Mutating a minibinder against a GIY-YIG domain-containing protein

The target is a GIY-YIG domain-containing protein from Bacillota, or possibly one domain of it: MYYTYMLRCSDNSIYTGMTNNLEKRLNEHKTKSKNGAKYTKSHDVIKLETAWKSKEKSLACKLEYQIKNLTKQQKENLINGEKLSTYLKGKIDCRRYRKI

The starting design is a helical minibinder of 79 residues: NKEREEELFEDFEEFKIRFLANVLNGEVTKKDKKIYKKLKKAAKKKDAKKLLKLLKKYADSFNNKELRKRAKKIAKKFQ

Here is the predicted structure of the unmutated complex.
């Protein structure tokens, strides 16, 4: 199982990533913040905004790529409940993804 | 049946993700953490009957609204 996700950073930026272990990835972000590691302000993660589940690495990579190419406003709209198909119909098979 | 148990464990994986997201947001109480540890232990052992029993017992006890709603939904789905 693979996940494509969006994180809110302390500078209000949106980080997009993919992983096969979102639980571990979220714990890593929490630990880094708690340990006081020297990150730039833009790297401090304050929130998991949204994530999608898919069965294959290639699907998660495709979605990550497509989200990274969206405008910030389009990313904010996805966070606020807009469907992937609004922006990505014809670029990916949106039926292969489920929001968690 | 085995397919049903696999579905339960998959739904609990999503619950774990939402639990950790709420921890990151500072929205989890000590009580919520205690309940979660019991659920996680049963899931780690692949004990579907115990996991479901604990979900039914403790779902309403979560202080966090999202975690309460999600735990209740799982408990109802797998009655």
């Amino acid at each position: 199982m693979y996940y494509t996700y969006m994180l809110r950073c302390s500078d209000n930026s949106i980080y997009t990533g993919m992983t096969n272990n979102l639980e571990k990835r979220l714990n890593e972000h929490k630990t880094k913040s708690k340990n006081g590691a020297k990150y730039t302000k833009s790297h401090d993660v304050i929130k998991l905004e949204t994530a999608w589940k898919s069965k294959e690495k290639s699907l998660a990579c495709k979605l990550e790529y497509q989200i990274k190419n969206l405008t910030k406003q389009q990313k904010e709209n996805l966070i606020n409940g807009e469907k992937l198909s609004t922006y990505l119909k014809g670029k990916i098979d949106c039926r292969r993804y489920r929001k968690i | 049946n085995k397919e049903r148990e696999e579905e339960l464990f998959e739904d609990f994986e999503e619950f774990k993700i939402r639990f950790l997201a709420n921890v990151l947001n500072g929205e989890v109480t000590k009580k919520d953490k205690k309940i979660y540890k019991k659920l996680k232990k049963a899931a780690k052992k692949k004990d579907a009957k115990k996991l479901l029993k604990l979900l039914k017992k403790y779902a309403d006890s979560f202080n966090n609204k999202e975690l309460r709603k999600r735990a209740k939904k799982i408990a109802k789905k797998f009655q």

The site on the target combines a helical stretch (Leu22, Glu23, Leu26, Asn27, Lys30), strand residues (Tyr3, Ile46, Lys47, Leu48, Lys53) and loop residues (Met1, Val45, Arg98, Ile100). The binder faces it mainly with its first helix. Every structure and effect on binding described here is computed, not measured. Each mutant is made from the parent sequence, meaning the best design so far, and compared with it.

1. The first mutant combines Ile17Met, Leu24Ile and Asn25Glu in the binder's first helix. Ile17 rests against target Tyr3, Leu22 and Ile100, Leu24 against target Lys30, Ile46 and Lys47, and Asn25 against that same Lys47. Predicted affinity is severely compromised. No reliable bound structure emerges, and the loss cannot be assigned to any one mutation.

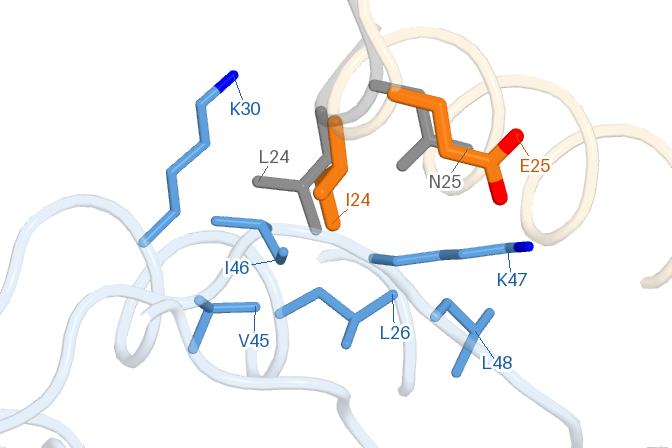
Leu24Ile and Asn25Glu, with old side chains gray, new ones orange, and target residues including Lys30, Ile46 and Lys47 blue. Throughout, dashed lines are the polar contacts of just the one model drawn; only those that persist from model to model count as bonds in the text.

2. Leu24Ala alone shortens the binder side chain that reaches target Lys30, Ile46 and Lys47. Predicted affinity for this variant goes down sharply. The binder can no longer be placed with confidence, which suggests that leucine's nonpolar bulk anchors it between the target's helix and strand.

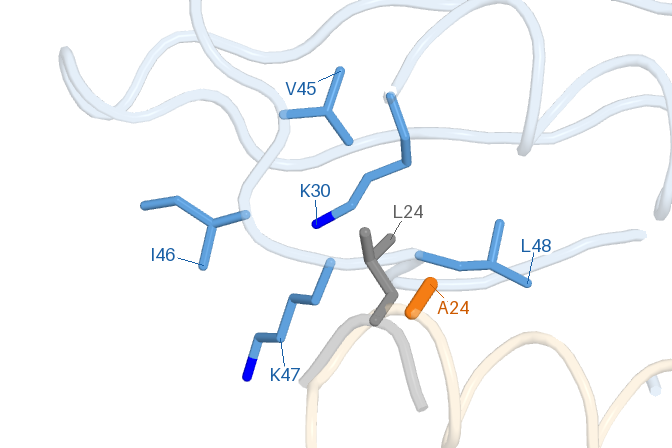
Leu24Ala beside target Lys30, Val45, Ile46, Lys47 and Leu48.

3. Consider Leu24Ala together with Glu10Asp and Val23Ile, also in the first helix. Binder Glu10 grazes target Lys53, while Val23, like Leu24, leans on target Lys30. Relative to the parent sequence, modelled affinity is greatly lowered. The binding mode is again uncertain. Leu24Ala could account for this by itself, and the two conservative mutations do not rescue it.

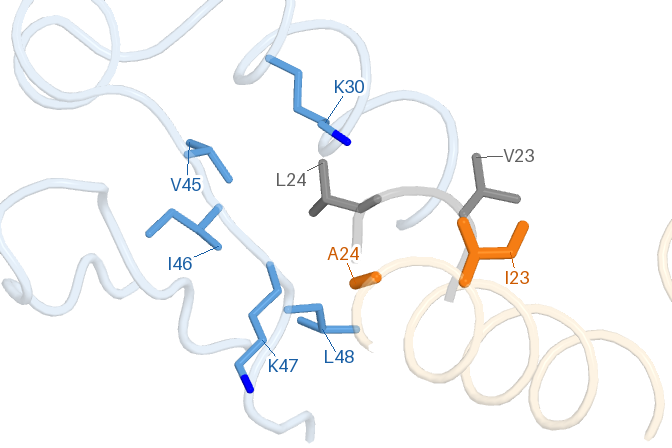
Leu24Ala and Val23Ile near target Lys30, Ile46 and Lys47.

4. Glu14Tyr replaces a first-helix glutamate that forms salt bridges with target Lys53 and Arg98 and lies against Ile100. Expected affinity is heavily compromised. There is no dependable complex to inspect, but a neutral, bulky ring probably cannot stand in for a carboxylate between two positive charges.

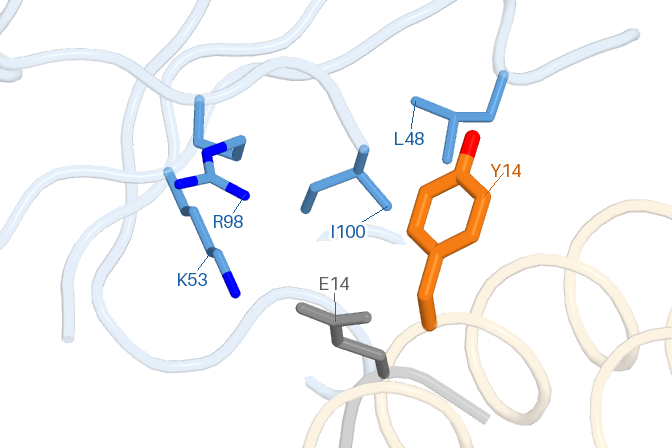
Glu14Tyr among target Leu48, Lys53, Arg98 and Ile100.

5. Val23Trp enlarges a binder residue that touches target Lys30. Predicted affinity stays about the same, so the parent sequence stands. Tryptophan keeps that contact and a backbone hydrogen bond to Lys30 appears, but binder Glu14 loses its salt bridge to target Lys53. The gain and loss may cancel.

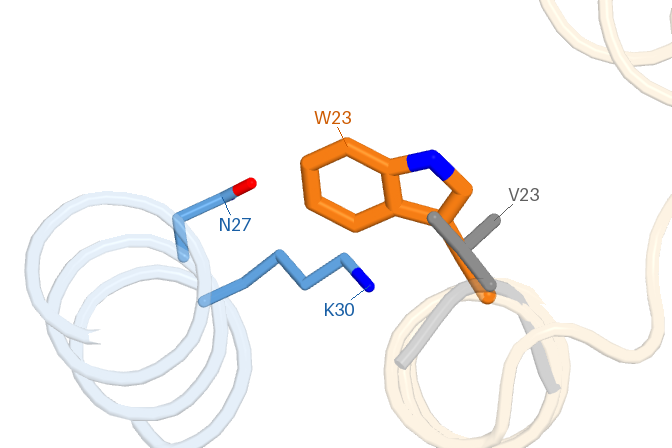
Val23Trp with target Asn27 and Lys30.

6. Consider Glu13Gln, which neutralizes a first-helix residue lying near the like charge of target Glu23. Computed affinity is neither appreciably raised nor lowered, and Glu13 stays. Glutamine only brushes target Tyr3 and Glu23, so the repulsion it removes seems to cost little.

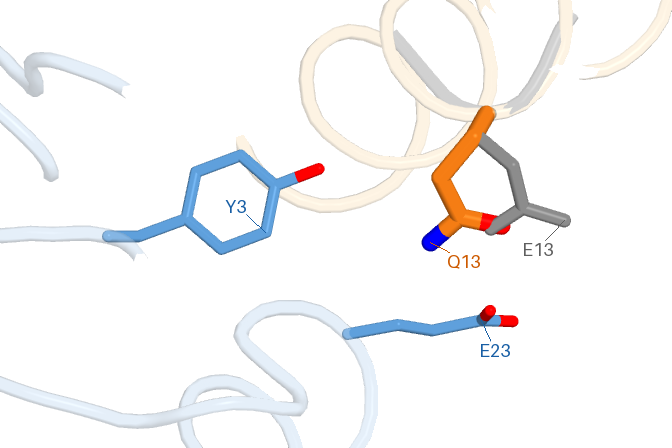
Glu13Gln with target Tyr3 and Glu23.

7. Leu20Ala trims a first-helix leucine that presses against target Glu23 and Asn27. Predicted affinity is greatly improved, and this mutant becomes the parent sequence. Alanine contacts target Glu23 and Leu26, although the salt bridge from binder Glu14 to target Lys53 drops out. Leucine may be too bulky for its polar neighbours, whereas a methyl group could let the two helices fit more closely.

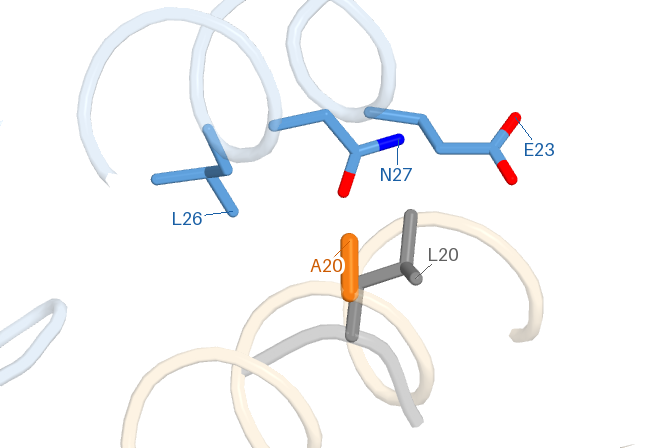
Leu20Ala facing target Glu23, Leu26 and Asn27.

8. Ile17Trp puts a large aromatic residue where the binder meets target Tyr3, Leu22 and Ile100. Predicted affinity for the variant falls steeply. No trustworthy bound arrangement is found. This hydrophobic patch probably has room for isoleucine but not for a rigid double ring.

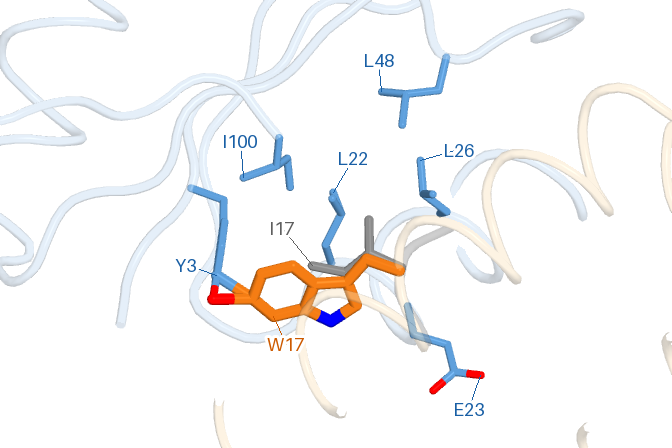
Ile17Trp amid target residues including Tyr3, Leu22 and Ile100.

9. Consider Lys16Ala, which removes a first-helix lysine that lies along target Glu23 and forms a salt bridge with it. Modelled affinity is raised, and the mutation joins Leu20Ala in the parent sequence. Alanine still touches Glu23. Binder Glu13 now sits against target Tyr3 and hydrogen bonds to it, and binder Glu14 regains its bridge to target Lys53. The smaller residue may let the helix settle into contacts worth more than the lost ion pair.

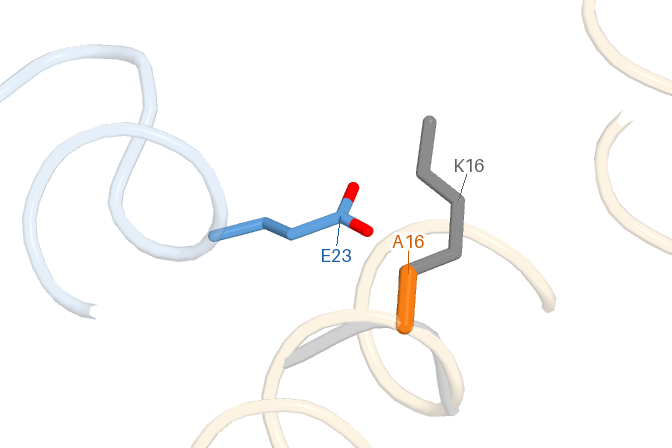
Lys16Ala next to target Glu23.

10. Glu13Lys reverses the charge of the binder residue now hydrogen bonded to target Tyr3. Predicted affinity is compromised. Lysine finds no lasting partner on the target, so losing the Tyr3 interaction is the likely cause. The earlier tolerance of glutamine belongs to a parent sequence that lacked this bond.

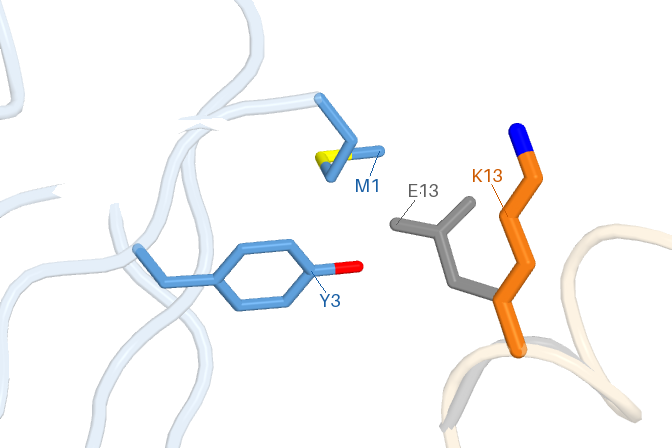
Glu13Lys near target Met1 and Tyr3.

11. Arg18Ile changes a first-helix residue that only skims target Leu48 and Ile100. Predicted affinity stays essentially the same, and the mutation is not kept. Isoleucine makes no persistent contact with the target, suggesting that this position is too peripheral to profit from hydrophobicity.

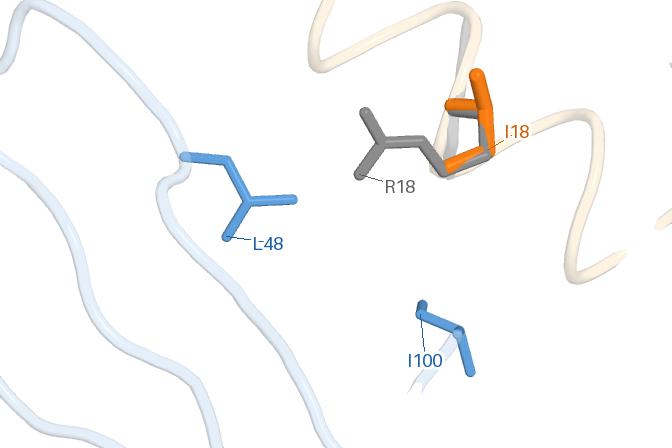
Arg18Ile with target Leu48 and Ile100.

12. Consider Ile17Asn, at a binder position that now touches target Tyr3, Leu22, Glu23 and Ile100. Relative to the parent sequence, computed affinity is much lowered. Asparagine keeps the Leu22 contact and hydrogen bonds to Tyr3 and the backbone of Glu23, but no longer reaches Ile100. Binder Glu13, Ala16 and Leu24 also lose their packing against target Tyr3, Glu23 and Ile46, respectively. New hydrogen bonds apparently do not repay the loss of a well-fitted nonpolar side chain.

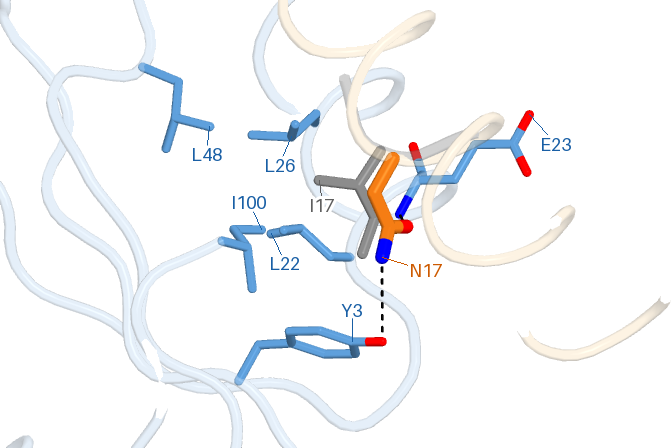
Ile17Asn amid target residues including Tyr3, Leu22, Glu23 and Ile100.

13. Tyr36Phe, in the binder's second helix, removes the hydroxyl that hydrogen bonds to target Glu23. Expected affinity is practically unaltered, and Tyr36 stays. Phenylalanine makes only glancing contact with Glu23. The bond seems to add little, perhaps because binder Lys40 also pairs with that glutamate.

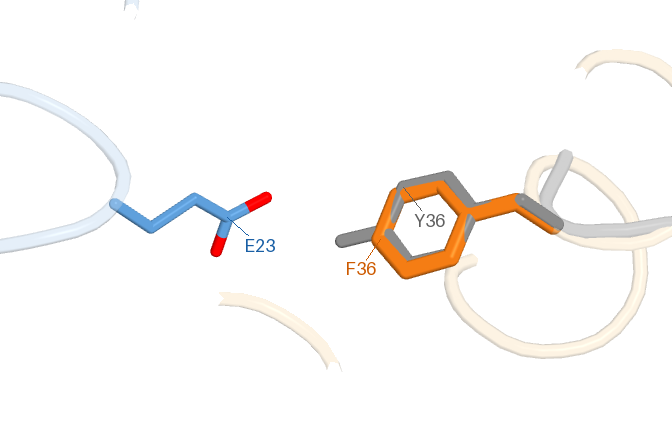
Tyr36Phe beside target Glu23.

14. Ala16Asn places a larger, polar side chain where the binder's alanine touches target Glu23. Predicted affinity for this variant goes down. Asparagine retains the contact, but binder Glu13 no longer nestles against target Tyr3. That packing is also absent with lysine at position 16, supporting the idea that small size matters here.

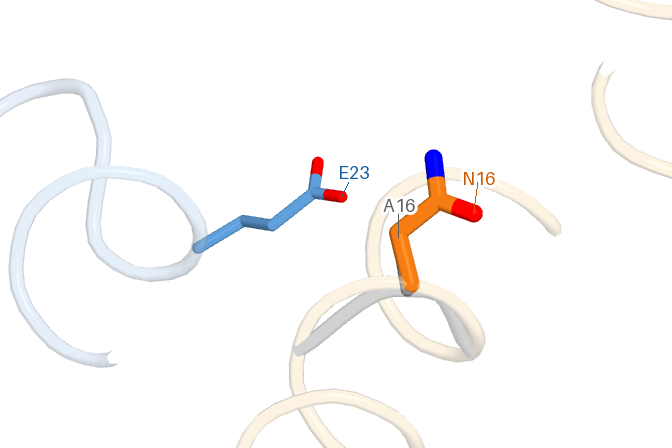
Ala16Asn beside target Glu23.

15. Consider Ile17Arg, Ala20Leu and Leu24Gln together. Binder Ile17 occupies the patch around target Tyr3 and Leu22, Ala20 meets target Glu23 and Leu26, and Leu24 spans target Lys30, Val45, Ile46 and Lys47. Modelled affinity is drastically lowered, and no credible complex results. Two nonpolar anchors become charged or polar while the bulky leucine returns at position 20. Each is a plausible liability, but their shares cannot be separated.

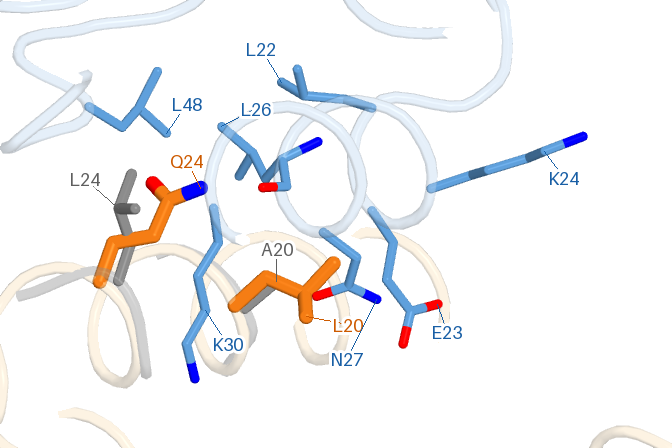
Leu24Gln and Ala20Leu laid onto the earlier design's pose, near target Glu23, Leu26, Asn27 and Lys30.

16. This mutant carries Glu14Arg, Asn25Tyr and Tyr36His. Binder Glu14 pairs with target Lys53 and Arg98, Asn25 lightly touches target Ile46, Lys47 and Leu48, and Tyr36 bonds to target Glu23. Predicted affinity is severely compromised. The binder's placement is uncertain. An arginine facing two positive residues is a reasonable suspect, though it is not tested alone.

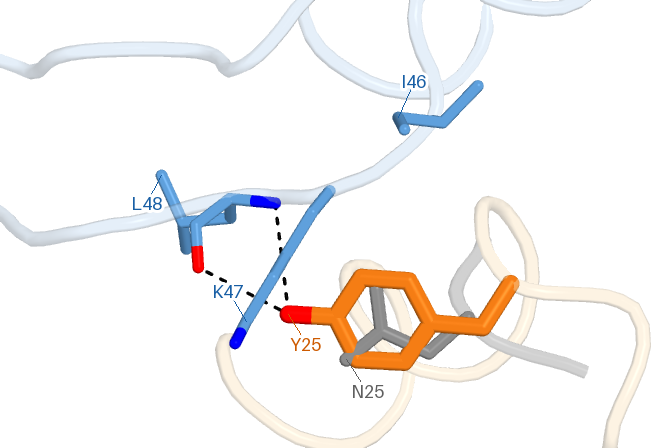
Asn25Tyr alongside target Ile46, Lys47 and Leu48.

17. Arg18Thr, Asn25Gln and Lys49Arg come together. Binder Arg18 skims target Leu48 and Ile100, Asn25 grazes target Ile46 to Leu48, and Lys49, in the binder's third helix, has no stable target contact. Predicted affinity goes up, and all three mutations are kept. Gln25 rests against target Lys47, Thr18 and Arg49 make no lasting contact, and binder Ile17 stops packing against target Glu23. Glutamine's longer reach may help, but no mutant isolates its effect.

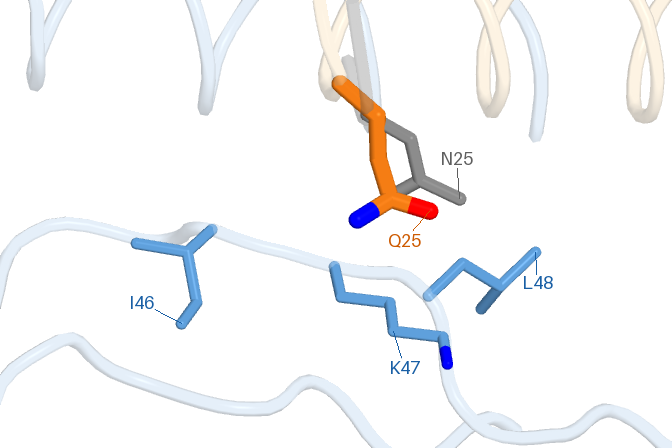
Asn25Gln alongside target Ile46, Lys47 and Leu48.

The best design overall carries Lys16Ala, Arg18Thr, Leu20Ala, Asn25Gln and Lys49Arg, and its predicted affinity is far better than that of the starting design, with a confidently modelled interface. Its sequence is: NKEREEELFEDFEEFAITFAANVLQGEVTKKDKKIYKKLKKAAKKKDARKLLKLLKKYADSFNNKELRKRAKKIAKKFQ

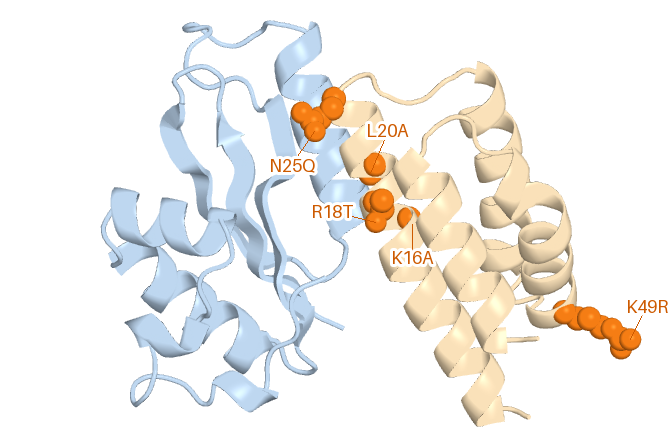
The final complex, with the target pale blue, the binder pale orange, and side chains that differ from the start as orange spheres.

Against this target, the predictions favor a binder helix with two aliphatic anchors: Ile17 on target Tyr3, Leu22 and Ile100, and Leu24 between target Lys30 and the stretch from Val45 to Lys47. They favor alanine at binder positions 16 and 20, facing the target helix around Glu23, while binder Ala21 lies against target Leu48. They also favor glutamate at position 14, opposite target Lys53 and Arg98, and glutamate over lysine at position 13, where it can hydrogen bond to target Tyr3.

The edges appear more forgiving. Binder positions 18, 23 and 36 each tolerate the single substitution tried. Binder Lys40 pairs with target Glu23 and Gln25 touches target Lys47, though the separate worth of each is untested. The changes to avoid are shrinking position 24 to alanine, making position 17 very bulky or polar, enlarging positions 16 or 20, removing the negative charge at 14, and placing a positive one at 13. At this site, a close fit generally seems to count for more in predicted affinity than an extra hydrogen bond.